Side-chain replacements in a nanobody against a resolvase domain

The target is a resolvase/invertase-type recombinase catalytic domain-containing protein from Rhodobacterales: MSIIWGYILEAPGRPPLAKQREVMRALGVDMSEFGTCWHDKITKGSTRPRSQLTGRNDLLLAVMEGDKVVIAAPLCLGLSERDAAWLLAELAERKVEVTVNGDLDTIKPGDDHSDMLRRVASAHNVHHVRVAKAKARAKSK

The starting nanobody, numbered sequentially like the target: EVQLVESGGGLVQAGESLRLSCAASGSISGIYMMGWYRQPPGKQREGVAAIITKELIQYAESVKGRFAISKANAKNTVYLQMNSLRPEDTAVYYCKVRAGNRVYWGQGTQVTVSS

This is the structural model for those sequences.
Amino acid sequence: MSIIWGYILEAPGRPPLAKQREVMRALGVDMSEFGTCWHDKITKGSTRPRSQLTGRNDLLLAVMEGDKVVIAAPLCLGLSERDAAWLLAELAERKVEVTVNGDLDTIKPGDDHSDMLRRVASAHNVHHVRVAKAKARAKSK
Amino acid sequence: EVQLVESGGGLVQAGESLRLSCAASGSISGIYMMGWYRQPPGKQREGVAAIITKELIQYAESVKGRFAISKANAKNTVYLQMNSLRPEDTAVYYCKVRAGNRVYWGQGTQVTVSS
């Protein structure tokens, strides 16, 4: 018997909260109080995601072998490419299936992560370029 | 398929303590959450405290430091120790259990805190 968990990461460049919640409901996550969805909000980048993403830490404590985790977009896996790769490895270690919204297939325990890692890397590169452009515009004002 | 038996409610004065218990029986394999909710007079039911999976504990902000949830795993029983009770804690308290894709509720027990 498996539980469907969700994880919402509110941070710059990620989908809005309402959109992430829509994905969670659509994929069977219990969005009620004390439900199966964990949530972090970060207003700027962080070099210490494992200490700052306490909702994600709680998710990792909650999941059991055979459970499923739903994430709304590749950028919602973590605050950096390396951080996202770490989360995928931790979920694989726990033998948990991971679904990243309907743009991507489900990753089952034992599956190769290469395609998802490429998408994560691409999403972070695009985000990084956008942040750099926004900072340049702010300084020129 | 899961049966819940609640006990421990009653009438107390502000500042006093009560302990609620909820015993789960029947098809109890797959229980991953046991917790307490309350419905104050004229208000919606709200979460109070929960134990999720092994020992992850969550509390509503309004009860942190005053209430303590615990579990006796051998008995599949969850307890709510309610200390320093206030009139605003007056409510019907419900046990909730999640097992697989099913949710079970207890019958509710009245807690009344007079000033």

Every structure and binding outcome here is computed, not measured in an experiment.

The first variant is L56R/R98G/G100M. In the starting binder, L56 in CDR2 rests against target W38, D58 and A62. In CDR3, R98 forms a salt bridge with target D30 and a hydrogen bond to S32, while G100 grazes target M1. The combination ranks worse and yields no reliable pose. Losing the salt bridge or the leucine's packing could each be responsible.

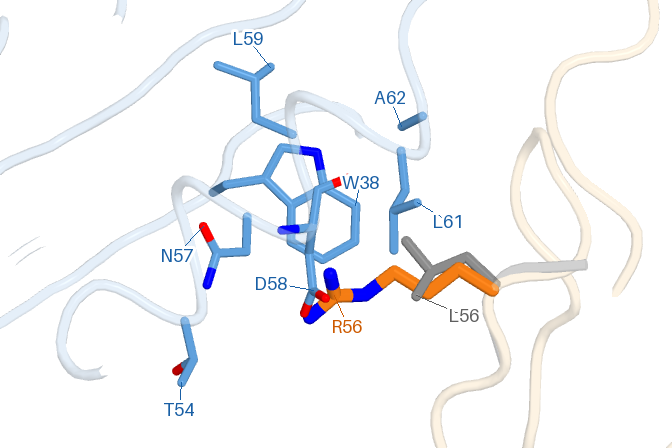
L56R laid onto the earlier pose near target W38, D58, L61 and A62, with the old side chain gray, the new one orange and the target blue. Dashes in these pictures mark polar contacts in a single prediction; the description keeps to bonds found in a majority of the models.

A99V changes a CDR3 residue that has no steady contact with the target. It is predicted to be helpful and is carried forward. The valine makes no steady contact either, so the contacts don't explain the gain.

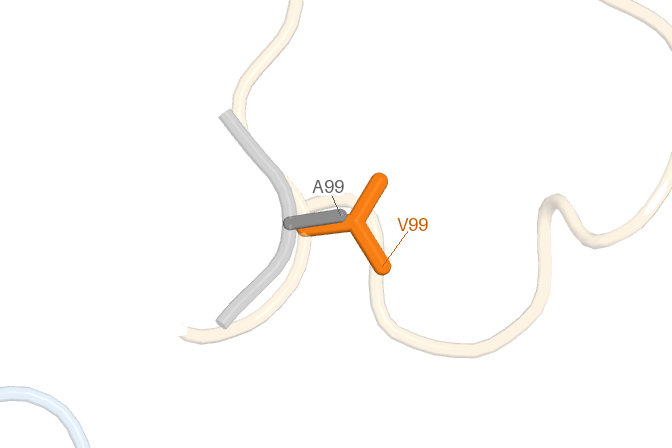
A99V, with no target residue close enough to draw.

In Y32M/I52Y/L56N, the outgoing CDR1 tyrosine lies against target I3 and W5, the CDR2 isoleucine against W5, and the leucine against W38, D58, L61 and A62. This variant ranks far worse than the best design so far, with no dependable pose. A bulkier residue 52 or a polar residue 56 may fit this largely hydrophobic surface poorly, but the effects can't be separated.

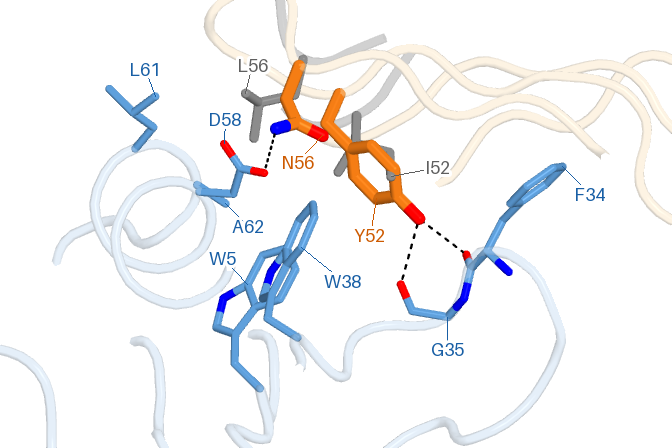
L56N and I52Y near target W5, W38, D58, L61 and A62.

Y32F/I52V/G100S replaces binder Y32 on target I3 and W5, binder I52 on target W5, and the glycine that brushes target M1. The set is predicted to be harmful, and its placement is uncertain. Removing a hydroxyl, trimming a methyl group and giving glycine a side chain are modest changes, and none can be singled out.

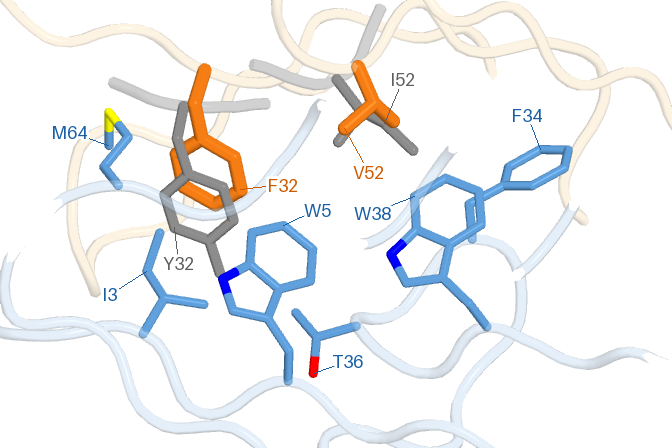
Y32F and I52V near target I3, W5, F34 and W38.

Y32R replaces the tyrosine on target I3 and W5 by itself. It ranks far better and joins A99V in the best design so far. The arginine forms a salt bridge with target D67, hydrogen bonds to the backbone of M1 and A62, and packs against I3 and M64. It probably suits the site because its long stem covers nonpolar side chains while its charged tip reaches oxygen atoms beyond them.

Other contacts shift too. Binder M33, I52 and R98 gain packing on target W5, A62 and I3, respectively, while binder T53 loses its packing on target W5 and A62.

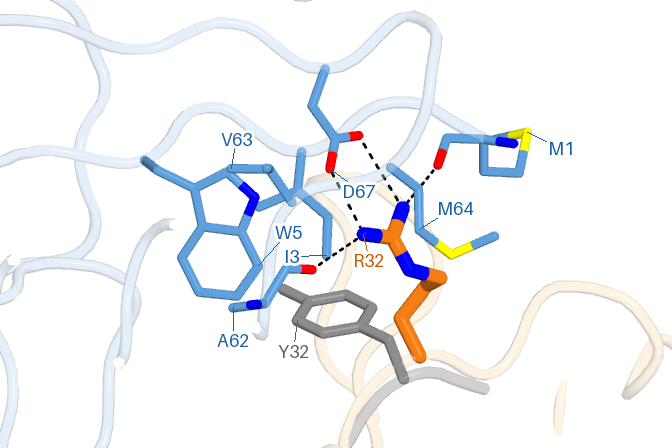
Y32R among target M1, I3, W5, A62, M64 and D67.

R32T/T53D/L56V replaces that arginine with its bridge to target D67, a CDR2 threonine that just brushes target L61, and the leucine on target W38, D58, L61 and A62. The result ranks far worse, and no convincing pose emerges. Threonine is likely too short to do the arginine's job, though the added negative charge and the smaller residue 56 may contribute.

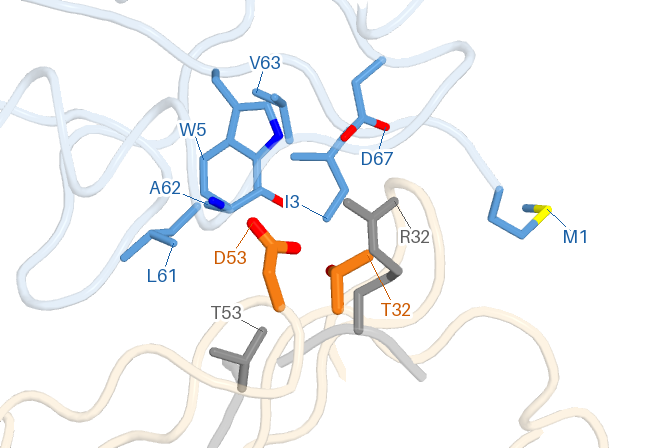
R32T and T53D laid onto the earlier pose near target I3, L61, A62 and D67.

R32H tests the arginine alone, with its bonds to target D67, M1 and A62 and its packing on I3 and M64. The replacement is predicted to be very harmful. Histidine packs on target M1 and I3 but makes none of those polar bonds, presumably because it is shorter and mostly uncharged. A new hydrogen bond from binder N101 to the backbone of target S2 does not make up the difference.

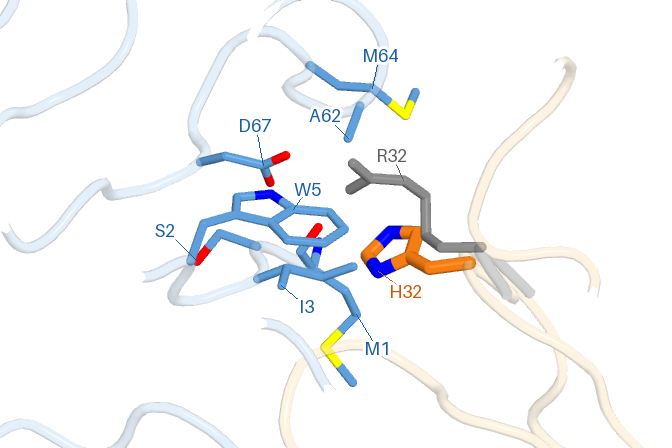
R32H near target M1, I3, A62, M64 and D67.

In CDR3, N101I replaces an asparagine that packs on target I4 and hydrogen bonds to its backbone. The ranking is about the same, so N101 stays. Isoleucine keeps the packing without the hydrogen bond, suggesting that the bond is dispensable or that a nonpolar side chain compensates for it.

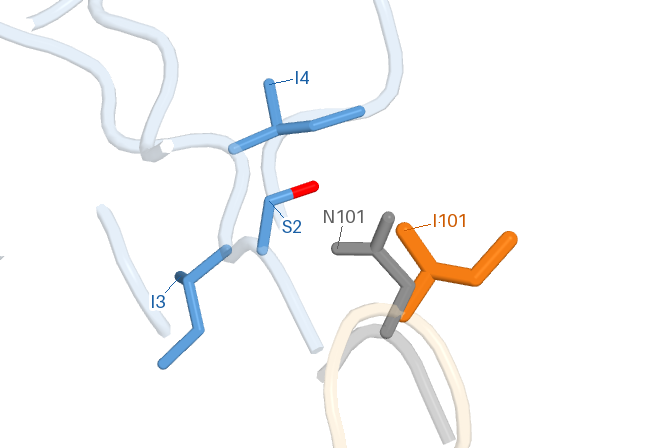
N101I beside target S2, I3 and I4.

L56R now appears alone, replacing the leucine that covers target W38, D58, L61 and A62. It ranks far worse. Arginine still packs on target W38 and D58 and even forms a salt bridge with D58, but it loses L61 and A62. Nonpolar contact with this target helix seems to be worth more than a charge pair, which must compete with water.

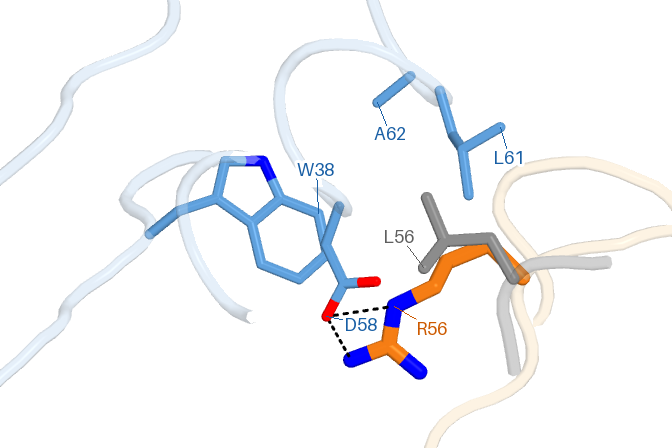
L56R near target W38, D58, L61 and A62.

R32A cuts the arginine that reaches target M1, I3, A62, M64 and D67 back to a methyl group. A large drop in rank follows, and the binder has no trustworthy pose. Together with the histidine result, this suggests that the site needs arginine's reach and polar tip, and that simply removing the original tyrosine is not enough.

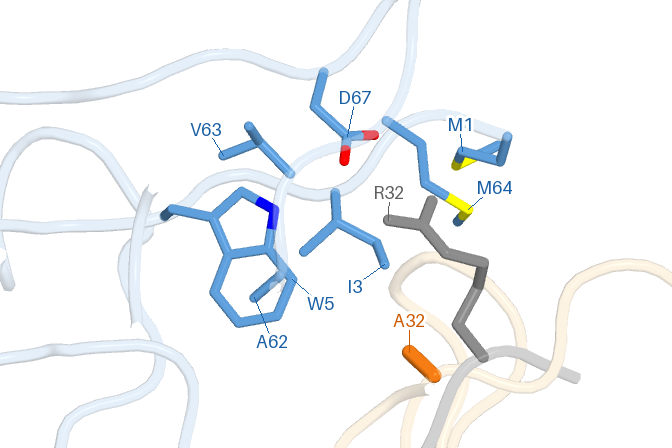
R32A near target M1, I3, A62, M64 and D67.

Y59M replaces a CDR2 tyrosine that only skims target F34. The change is predicted to be harmless but brings no gain, and it is not kept. Methionine is just as marginal a contact, so the aromatic ring appears to add little.

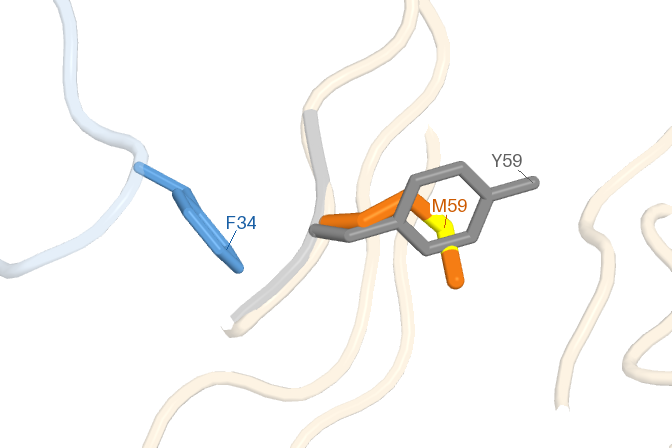
Y59M beside target F34.

Y59Q puts a polar amide in place of the same tyrosine at the edge of target F34. Its rank is essentially unchanged, and Y59 remains. Glutamine also only skims target F34, so this position probably tolerates different chemistries because it is so peripheral.

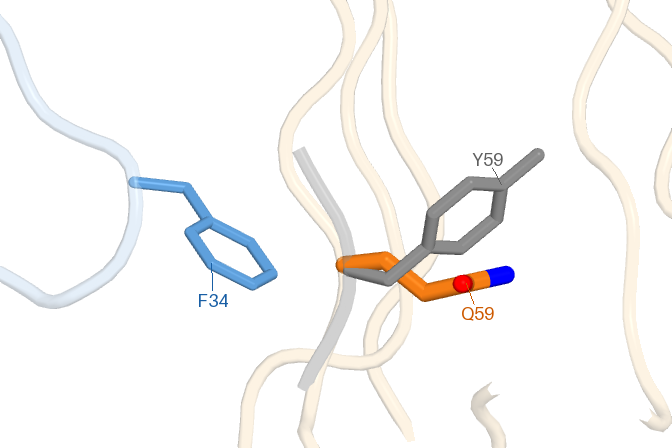
Y59Q beside target F34.

I28T/A50V/N101Q spans all three CDRs. Binder I28 has no steady target contact, A50 sits against target F34, and N101 packs on target I4 and bonds to its backbone. The variant ranks better, and all three replacements are carried forward. T28 still has no steady contact, V50 offers target F34 a larger nonpolar group, and Q101 keeps the I4 contacts while adding a hydrogen bond to the backbone of target G28. Fuller packing and glutamine's longer reach are both plausible reasons, but neither is tested alone.

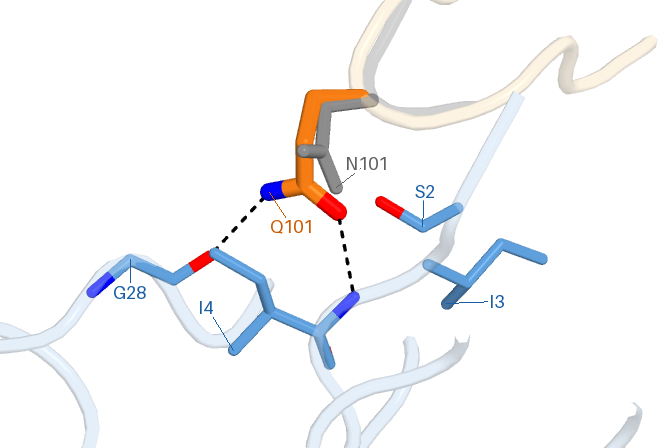
N101Q near target S2, I3, I4 and G28.

With L56Y, an aromatic ring replaces the leucine on target W38, D58, L61 and A62. This is predicted to be harmful. Tyrosine packs on target W38 and D58 and hydrogen bonds to D58, and binder M33 gains contact with target I3. As with arginine, however, target L61 and A62 are lost, which points to the value of leucine's compact, branched shape.

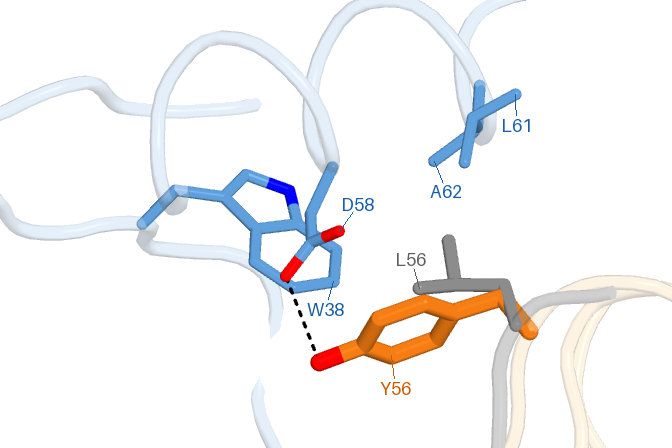
L56Y near target W38, D58, L61 and A62.

E55G/L56W/R98K changes the same leucine, a neighboring glutamate with no steady target contact, and the arginine that bridges to target D30 and packs on I3, D30 and T36. Against the best design so far, it ranks far worse. G55 has no steady contact, and W56 packs on target W38 and D58 and bonds to D58 but again misses L61 and A62. K98 keeps the salt bridge and target T36 while losing I3.

Elsewhere, binder R32 loses its bond to target A62, and binder M33 and I52 come off target W5 and W38, respectively. New contacts from binder M33, Y37 and K54 don't compensate. The tryptophan may disturb the surrounding fit, though the other replacements could share the blame.

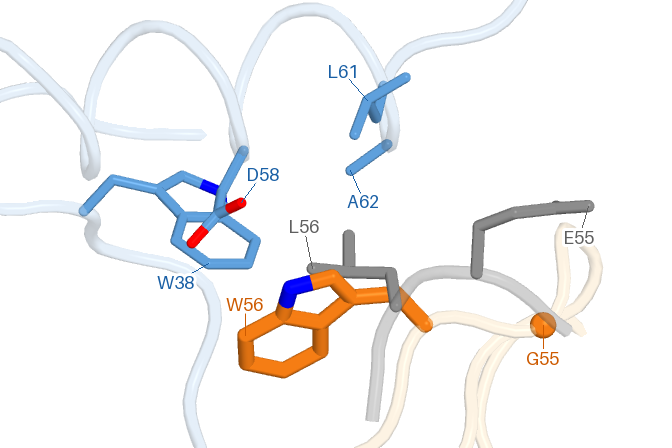
L56W and E55G near target W38, D58, L61 and A62.

K96N replaces a CDR3 lysine that lightly touches target D30 and S32. It is predicted to be harmless, with no advantage, and is not adopted. Asparagine has no steady target contact, and binder Y37 loses its hydrogen bond to the backbone of target E33. Neither interaction seems essential here.

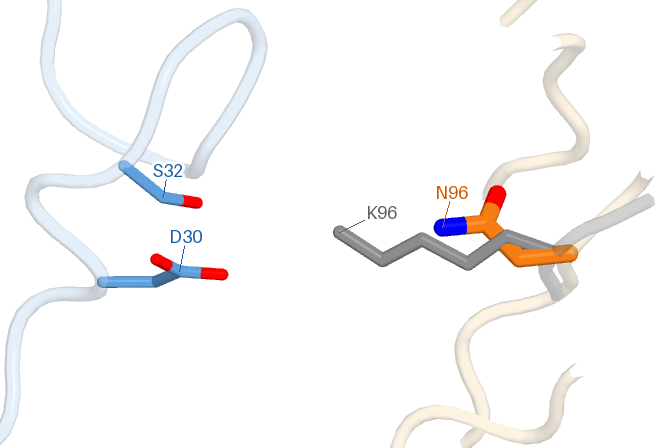
K96N near target D30 and S32.

The best design overall carries I28T/Y32R/A50V/A99V/N101Q, ranks far better than the start, and has a confidently predicted interface: EVQLVESGGGLVQAGESLRLSCAASGSTSGIRMMGWYRQPPGKQREGVAVIITKELIQYAESVKGRFAISKANAKNTVYLQMNSLRPEDTAVYYCKVRVGQRVYWGQGTQVTVSS

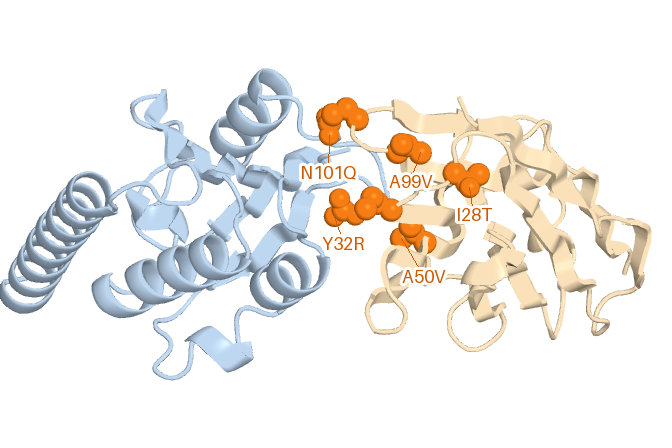
The final complex, with the target pale blue, the binder pale orange and the side chains that differ from the start as orange spheres.

For this target, the predictions most clearly favor arginine at binder position 32, packing on target I3 and M64 while reaching D67 and the A62 backbone. They also favor leucine at binder position 56, covering target W38, D58, L61 and A62. Around these, binder M33, V50, I52 and Q58 pack against the aromatic patch of target W5, F34 and W38, and framework Y37 and G47 hydrogen bond to target E33.

In CDR3, the favored design has a positive R98 paired with target D30, a nonpolar V99 that now touches target M1, and Q101 bonding to the backbone of target I4 and G28. Support for R98, Q101, V50 and T28 comes only from combined replacements, while binder positions 59 and 96 look tolerant. The predictions argue against shortening binder residue 32, and against larger side chains at 56 that gain a polar bond to target D58 at the expense of L61 and A62.